Tuning a minibinder against a LAGLIDADG homing endonuclease protein

The target is a homing endonuclease LAGLIDADG domain-containing protein, or possibly one domain of it: MAYVAGYLDGEGCFVYINSPTIQVASVFPYTLKLFAESFGGKVKKRRPNDGIRKVYYDWRTFGDTSIDIINLTLPYLHEKKQQAELMLLMRKAKKGPERDGMGAQLVAMKKIEYD

The starting design is a 76-residue minibinder: DATFYLIDGVRVRARHTYDPRRERFRFDMDLQVGDRRIPVVARVKFPEKYVTPAFSAQTQKLVVAQTVDRVLRQLQ

A model of the two together, with the target as the first chain:
Amino acid sequence: MAYVAGYLDGEGCFVYINSPTIQVASVFPYTLKLFAESFGGKVKKRRPNDGIRKVYYDWRTFGDTSIDIINLTLPYLHEKKQQAELMLLMRKAKKGPERDGMGAQLVAMKKIEYD
Amino acid sequence: DATFYLIDGVRVRARHTYDPRRERFRFDMDLQVGDRRIPVVARVKFPEKYVTPAFSAQTQKLVVAQTVDRVLRQLQ
């Protein structure tokens, strides 16, 4: 779990719109396919249409799969630990203004600017 | 009006202000790590429509926790 947590801290994205979502993008598909085999979710090949960006791969998990990954990796997370904790709180919250405010907190935590 | 925390052996005094024009919190934190006093300033963008006393306090707690983790890693 420490390896997975380190990878998520560096390359992972915790997102919560309608359900908890983990996203990892990479130009190298091997690790993403290993994560999909180990934890579930899907790996998709993405072809940007801007003529500039490279083809890349995108591993995504949704719902309880995301929560299970978070619970398993939480003791080893550092940079994104608070985002992961917020995801767990949002899963318990009912849809509505409180969860929307938590969603704003999740977005805010992605761009903490230190002096 | 400061709030105090004890996280992973680090004492933190924190306060925040909110700038509605820029839609940003500013957090002023003083971390006491052993005998060292480490001042930290952090800023986050946060929509004004969600600013309440409860969300402001909760956001401060989240930022304080990340700041402690960040500082402890830097001192290793």

The binder's fourth strand pairs with the target's tail, Glu113 to Asp115. The binder loop that follows rests on a target helix around Ala104, and the binder's own helix runs past target Gln105, Met109 and Tyr114 to His78. Nothing here is measured: structures and outcomes alike are computed predictions. Each mutant is built on the best design so far, called the baseline, and compared with it.

The first mutant is Gln66His/Asp69Glu. In the binder's helix, Gln66 lies against target Gln82, Met109 and Ile112, and Asp69 against target His78. Our model suggests that the pair improves recognition of the target, and it becomes the baseline. His66 keeps the old packing and adds hydrogen bonds to target Glu79 and Tyr114, while Glu69 hydrogen-bonds to target His78 and forms a salt bridge with Lys81. Either set of polar contacts could explain the gain.

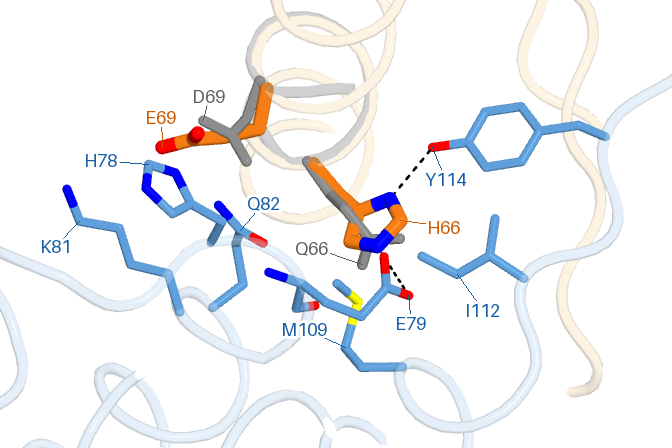
Gln66His/Asp69Glu near target His78, Glu79, Lys81 and Tyr114, with old side chains gray, new ones orange and target residues blue. The close-ups each come from a single predicted structure, whose polar contacts are dashed; a bond that most other predictions lack is treated as absent in the text.

Ala42Asn/Tyr50Ser changes a strand alanine touching target Tyr114 and a loop tyrosine covering target Asp100, Gly101 and Ala104. The predicted binding outlook is strongly negative. The model cannot place this mutant reliably, so there are no new contacts to read. One possibility is that serine is too small to replace the ring.

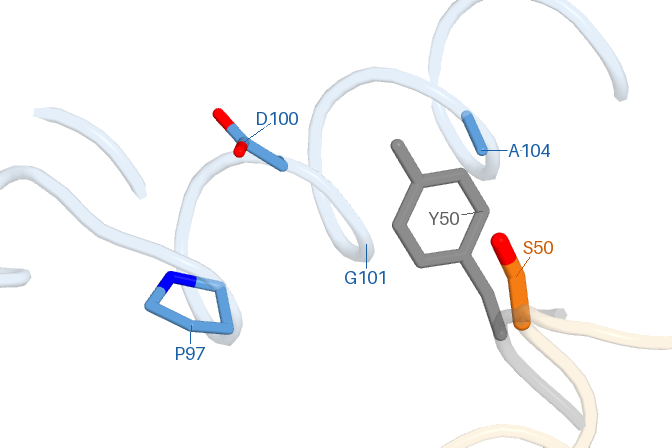
Tyr50Ser laid onto the baseline's pose, with target Asp100, Gly101 and Ala104.

Ala42Phe/Pro47Arg alters the same alanine and a loop proline that meets target Ala104. Predicted affinity falls far below the baseline. Phe42 reaches target Ile112 as well as Tyr114, but Arg47 finds no lasting partner, binder Val44 leaves target Ile112, and binder Arg24 loses its salt bridge to target Glu113. The bulky ring may displace its neighbors, or the loop may miss proline's stiffness.

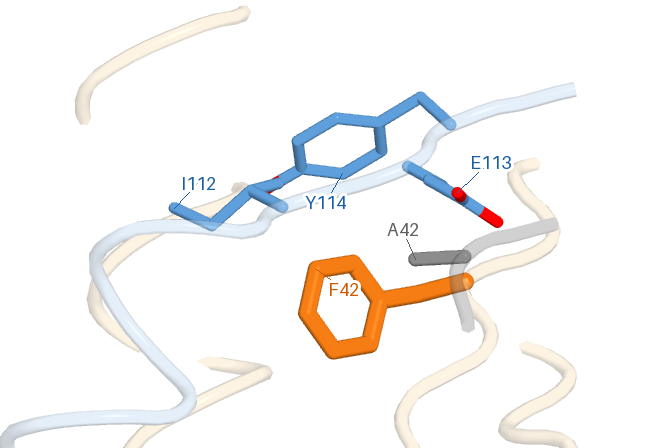
Ala42Phe beside target Ile112, Glu113 and Tyr114.

Tyr50Gln/His66Tyr replaces the ring over target Gly101 and the histidine bonded to target Glu79 and Tyr114. Given these changes, the binder is expected to bind less well. Gln50 only grazes the target helix. Tyr66 still bonds to the side chain of target Glu79, but not to its backbone or to Tyr114, suggesting that the larger ring positions its polar group less usefully.

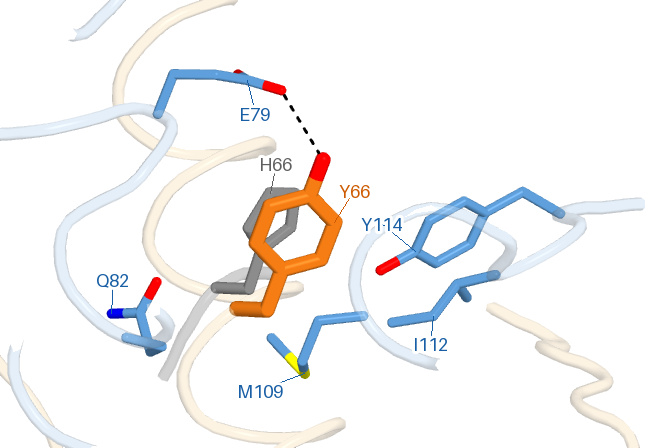
His66Tyr among target Glu79, Gln82, Met109, Ile112 and Tyr114.

Tyr50Asn/Gln58Glu changes that loop tyrosine along with a helix glutamine that hydrogen-bonds to target Gln105. In the model, the pair greatly weakens binding. Asn50 holds no stable contact, Glu58 merely brushes target Leu89, and binder Phe55 loses much of its hold. Small target residues such as Gly101 and Ala104 probably offer a flat surface better suited to a ring than a short polar group, though Glu58 may share the blame.

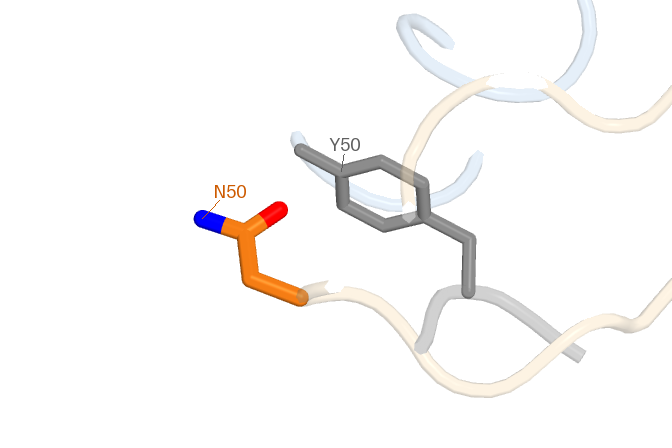
Tyr50Asn, with the baseline binder laid onto the mutant's pose.

Phe55Lys/Glu69Gly changes two helix residues: Phe55 rests on target Glu98, Gly101, Met102 and Gln105, and Glu69 engages target His78 and Lys81. Taken together, the changes are predicted to favor binding, and both join His66 in the baseline. Lys55 forms a salt bridge with target Glu98 while still lying along Gly101 and Gln105, a plausible source of the gain. Gly69 has no persistent contact, so the glutamate's bonds seem dispensable.

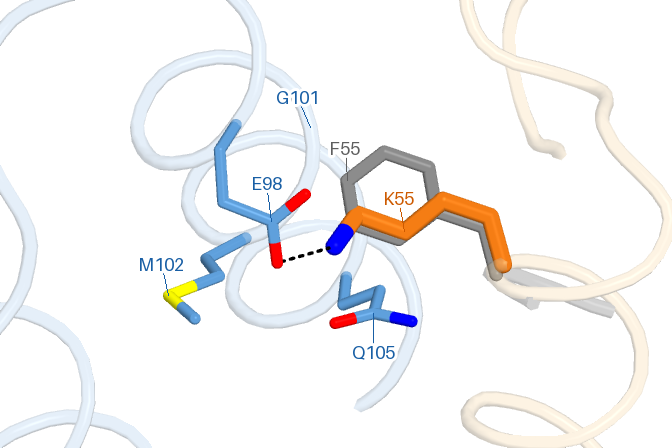
Phe55Lys with target Glu98, Gly101, Met102 and Gln105.

Phe46Arg/Arg73Met swaps a loop ring that sits on target Ala104 and Gln105, and a helix arginine that touches target His78 and pairs with Glu79. Our model suggests that this severely hinders recognition. No trustworthy arrangement emerges, so the cause is uncertain, but the mutant both puts a charge on a packing surface and removes one from a salt bridge.

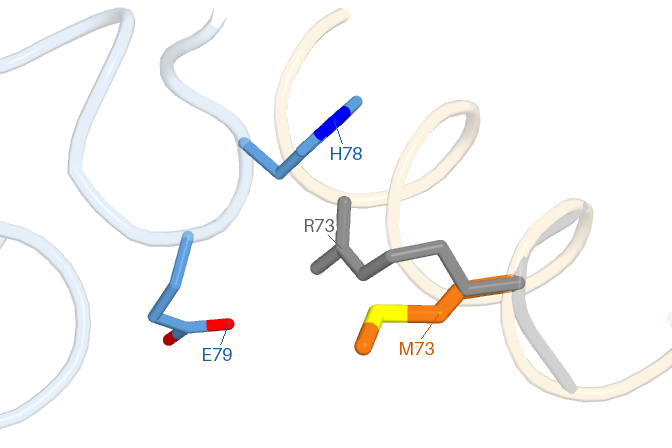
Arg73Met laid onto the baseline's pose, near target His78 and Glu79.

Val44Thr/Pro47Ile changes the strand valine against target Ala108 and Ile112, plus the proline on target Ala104. The computed outlook for binding is negative. Thr44 keeps valine's packing and adds hydrogen bonds to the target backbone at Ala108 and Lys111. However, Ile47 does not settle on the target, and binder Thr67 loses its backbone hydrogen bond to target Tyr114. The new bonds apparently fail to cover those losses.

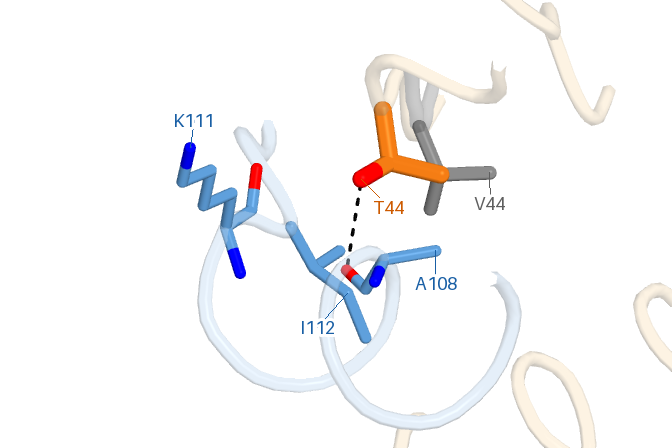
Val44Thr beside target Ala108, Lys111 and Ile112.

His66Leu/Arg73Tyr replaces two binder partners of target Glu79, one hydrogen-bonded and one salt-bridged. Modelled affinity is greatly diminished against the baseline. Leu66 fits against target Gln82, Met109 and Ile112, but its side chain cannot hydrogen-bond, and Tyr73 makes no dependable contact. Depriving the target's carboxylate of both partners is the likely cost.

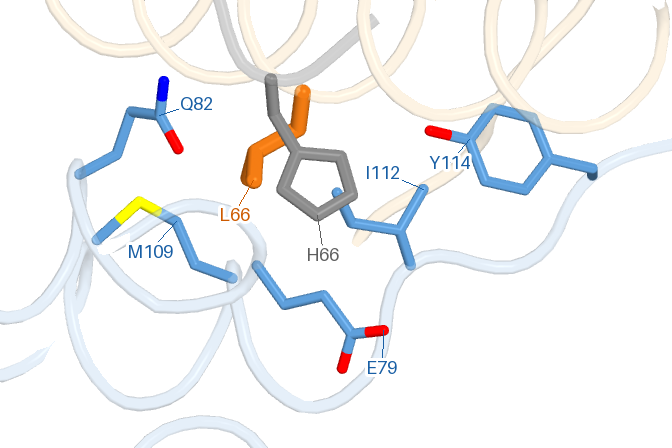
His66Leu among target Glu79, Gln82, Met109, Ile112 and Tyr114.

Arg24Glu/Phe46Gln alters the third-strand arginine paired with target Glu113 and the ring on target Ala104 and Gln105. With these changes, the binder is expected to bind far worse. Glu24 puts a negative charge beside target Glu113, Gln46 only skims the target helix, and binder Pro47 comes off target Ala104. Repulsion and lost packing may both contribute.

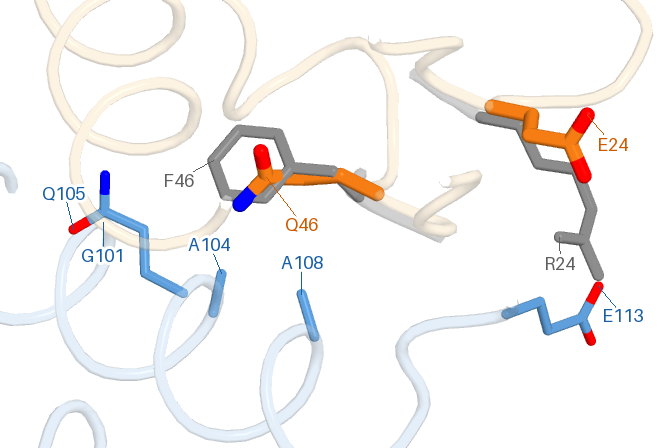
Arg24Glu/Phe46Gln with target Ala104, Gln105 and Glu113.

Val41Thr/Glu48Val changes a strand valine whose backbone bonds to target Asp115, and a loop glutamate with no regular target partner. This pair leaves predicted binding about as it is, and the baseline stays. Thr41 keeps the same bond and packing, probably because it closely matches valine's shape, and Val48 remains unengaged.

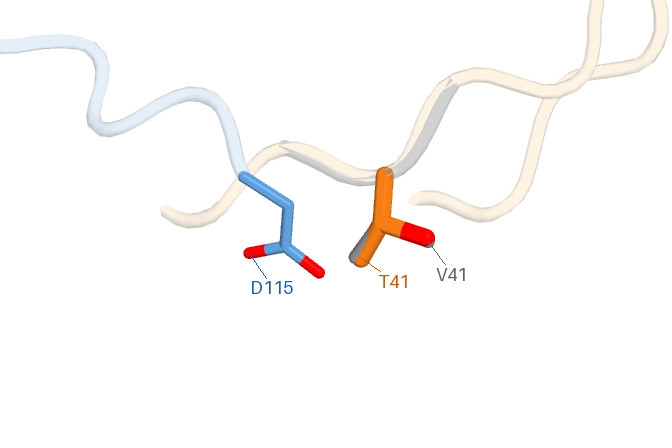
Val41Thr beside target Asp115.

Val63Ala/Arg70Ser shortens two helix residues: Val63 lightly touches target Met109 and Tyr114, and Arg70 lies against that tyrosine. Together they appear, in the model, to strongly disfavor binding. Ser70 finds a hydrogen bond to target Glu79, but the binder shifts, and its His66 loses target Ile112 and the Glu79 backbone. The larger side chains may brace the helix in place.

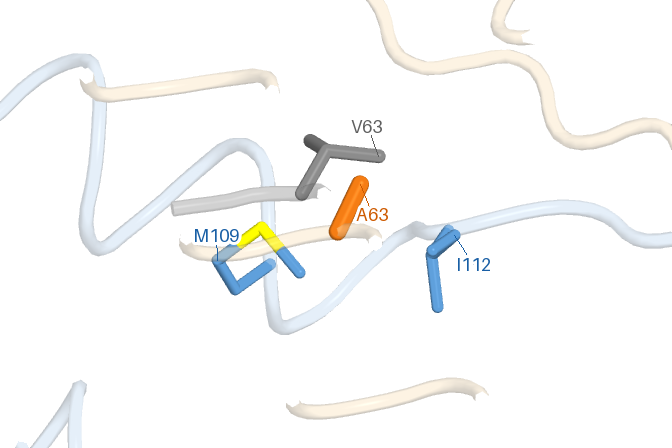
Val63Ala near target Met109 and Ile112.

Ala42Pro/Leu62Ile changes the alanine on target Tyr114 and a helix leucine nestled among target Gln82, Leu86, Gln105 and Met109. Our model suggests much poorer recognition, with a placement too uncertain for contacts to explain it. Proline lacks a backbone NH and often disrupts strands, while isoleucine branches closer to the backbone than leucine and may fit less well.

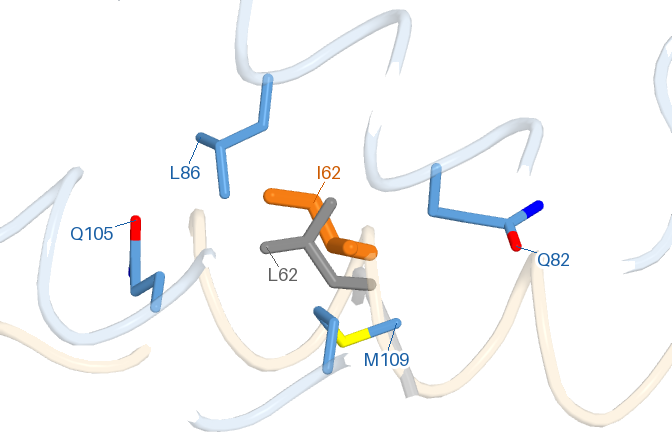
Leu62Ile laid onto the baseline's pose, with target Gln82, Leu86, Gln105 and Met109.

Phe46His/Arg70Asn exchanges the ring on target Ala104 and Gln105 and the arginine on target Tyr114. The predicted binding outlook is much worse. The model settles on no reliable complex, so we can only infer that a smaller, more polar ring and a short amide supply too little packing.

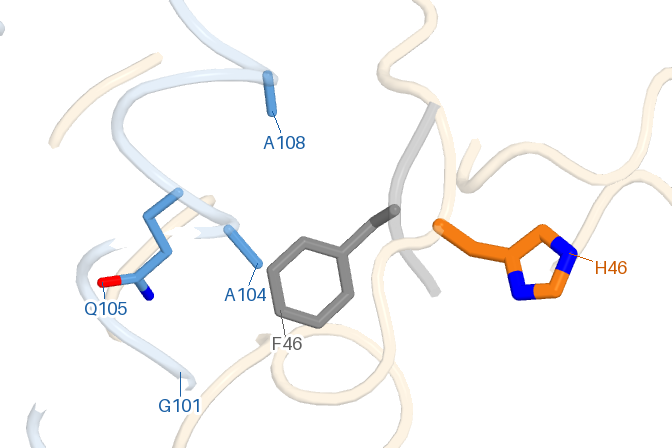
Phe46His laid onto the baseline's pose, with target Gly101, Ala104, Gln105 and Ala108.

Lys55Tyr/Gly69Ser replaces the lysine paired with target Glu98 and the glycine that sits clear of the target. Computed affinity drops below the baseline. Tyr55 still meets target Gly101 and Gln105 but trades the salt bridge for a hydrogen bond to the Glu98 backbone. Ser69 hardly reaches target His78, and binder Arg73 loses its bridge to target Glu79. The missing charge pairs are a reasonable explanation.

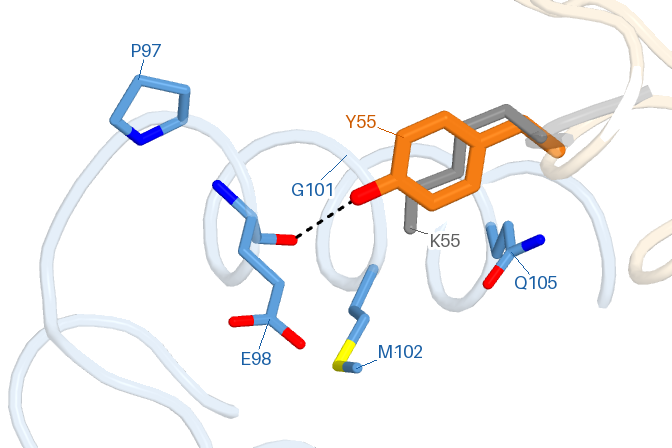
Lys55Tyr with target Glu98, Gly101, Met102 and Gln105.

Arg43Lys/Lys45Thr changes two strand residues. Arg43 bonds backbone to backbone with target Glu113 and forms a salt bridge with Asp115, while Lys45 just brushes target Ala108. Given this pair, the binder is expected to bind about the same, so the baseline stays. Lys43 preserves both interactions, suggesting that either positive side chain serves, and Thr45 remains peripheral.

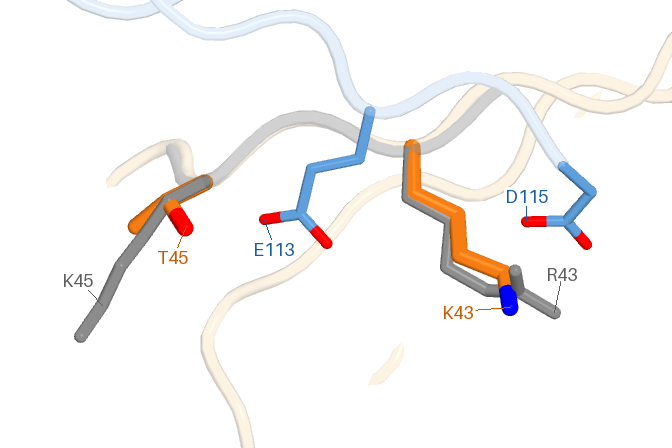
Arg43Lys/Lys45Thr with target Glu113 and Asp115.

The best design overall carries Phe55Lys/Gln66His/Asp69Gly relative to the start, and is predicted to bind far better, with a confidently modelled interface: DATFYLIDGVRVRARHTYDPRRERFRFDMDLQVGDRRIPVVARVKFPEKYVTPAKSAQTQKLVVAHTVGRVLRQLQ

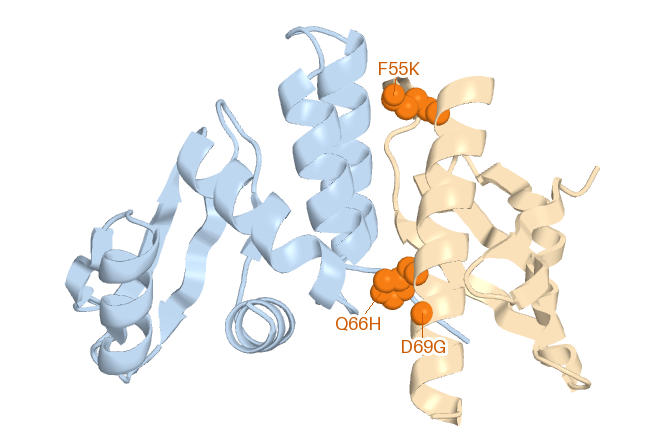
The final complex, with the target pale blue, the binder pale orange and side chains that differ from the start as orange spheres.

The changes all come in pairs, so lessons about single positions are inferences. Along the target's tail, the predictions favor a binder strand paired through positions 41 and 43, with valine or threonine at 41, a small alanine at 42 and a nonpolar valine at 44. Positive charges at binder positions 24 and 43 complement target Glu113 and Asp115. Over the target helix around Ala104, they favor the binder's Phe46, Pro47 and Tyr50, with Lys55 reaching target Glu98.

Further along the binder's helix, the predictions favor Leu62 against target Met109, His66 linking target Glu79 and Tyr114, Arg70 on that tyrosine and Arg73 beside that glutamate. Binder position 69 needs no side chain, and 45 and 48 appear tolerant. The things to avoid are small or polar replacements for the loop's aromatic rings, bulk or proline at binder position 42, a negative charge facing target Glu113, and giving up established packing or salt bridges for a new hydrogen bond.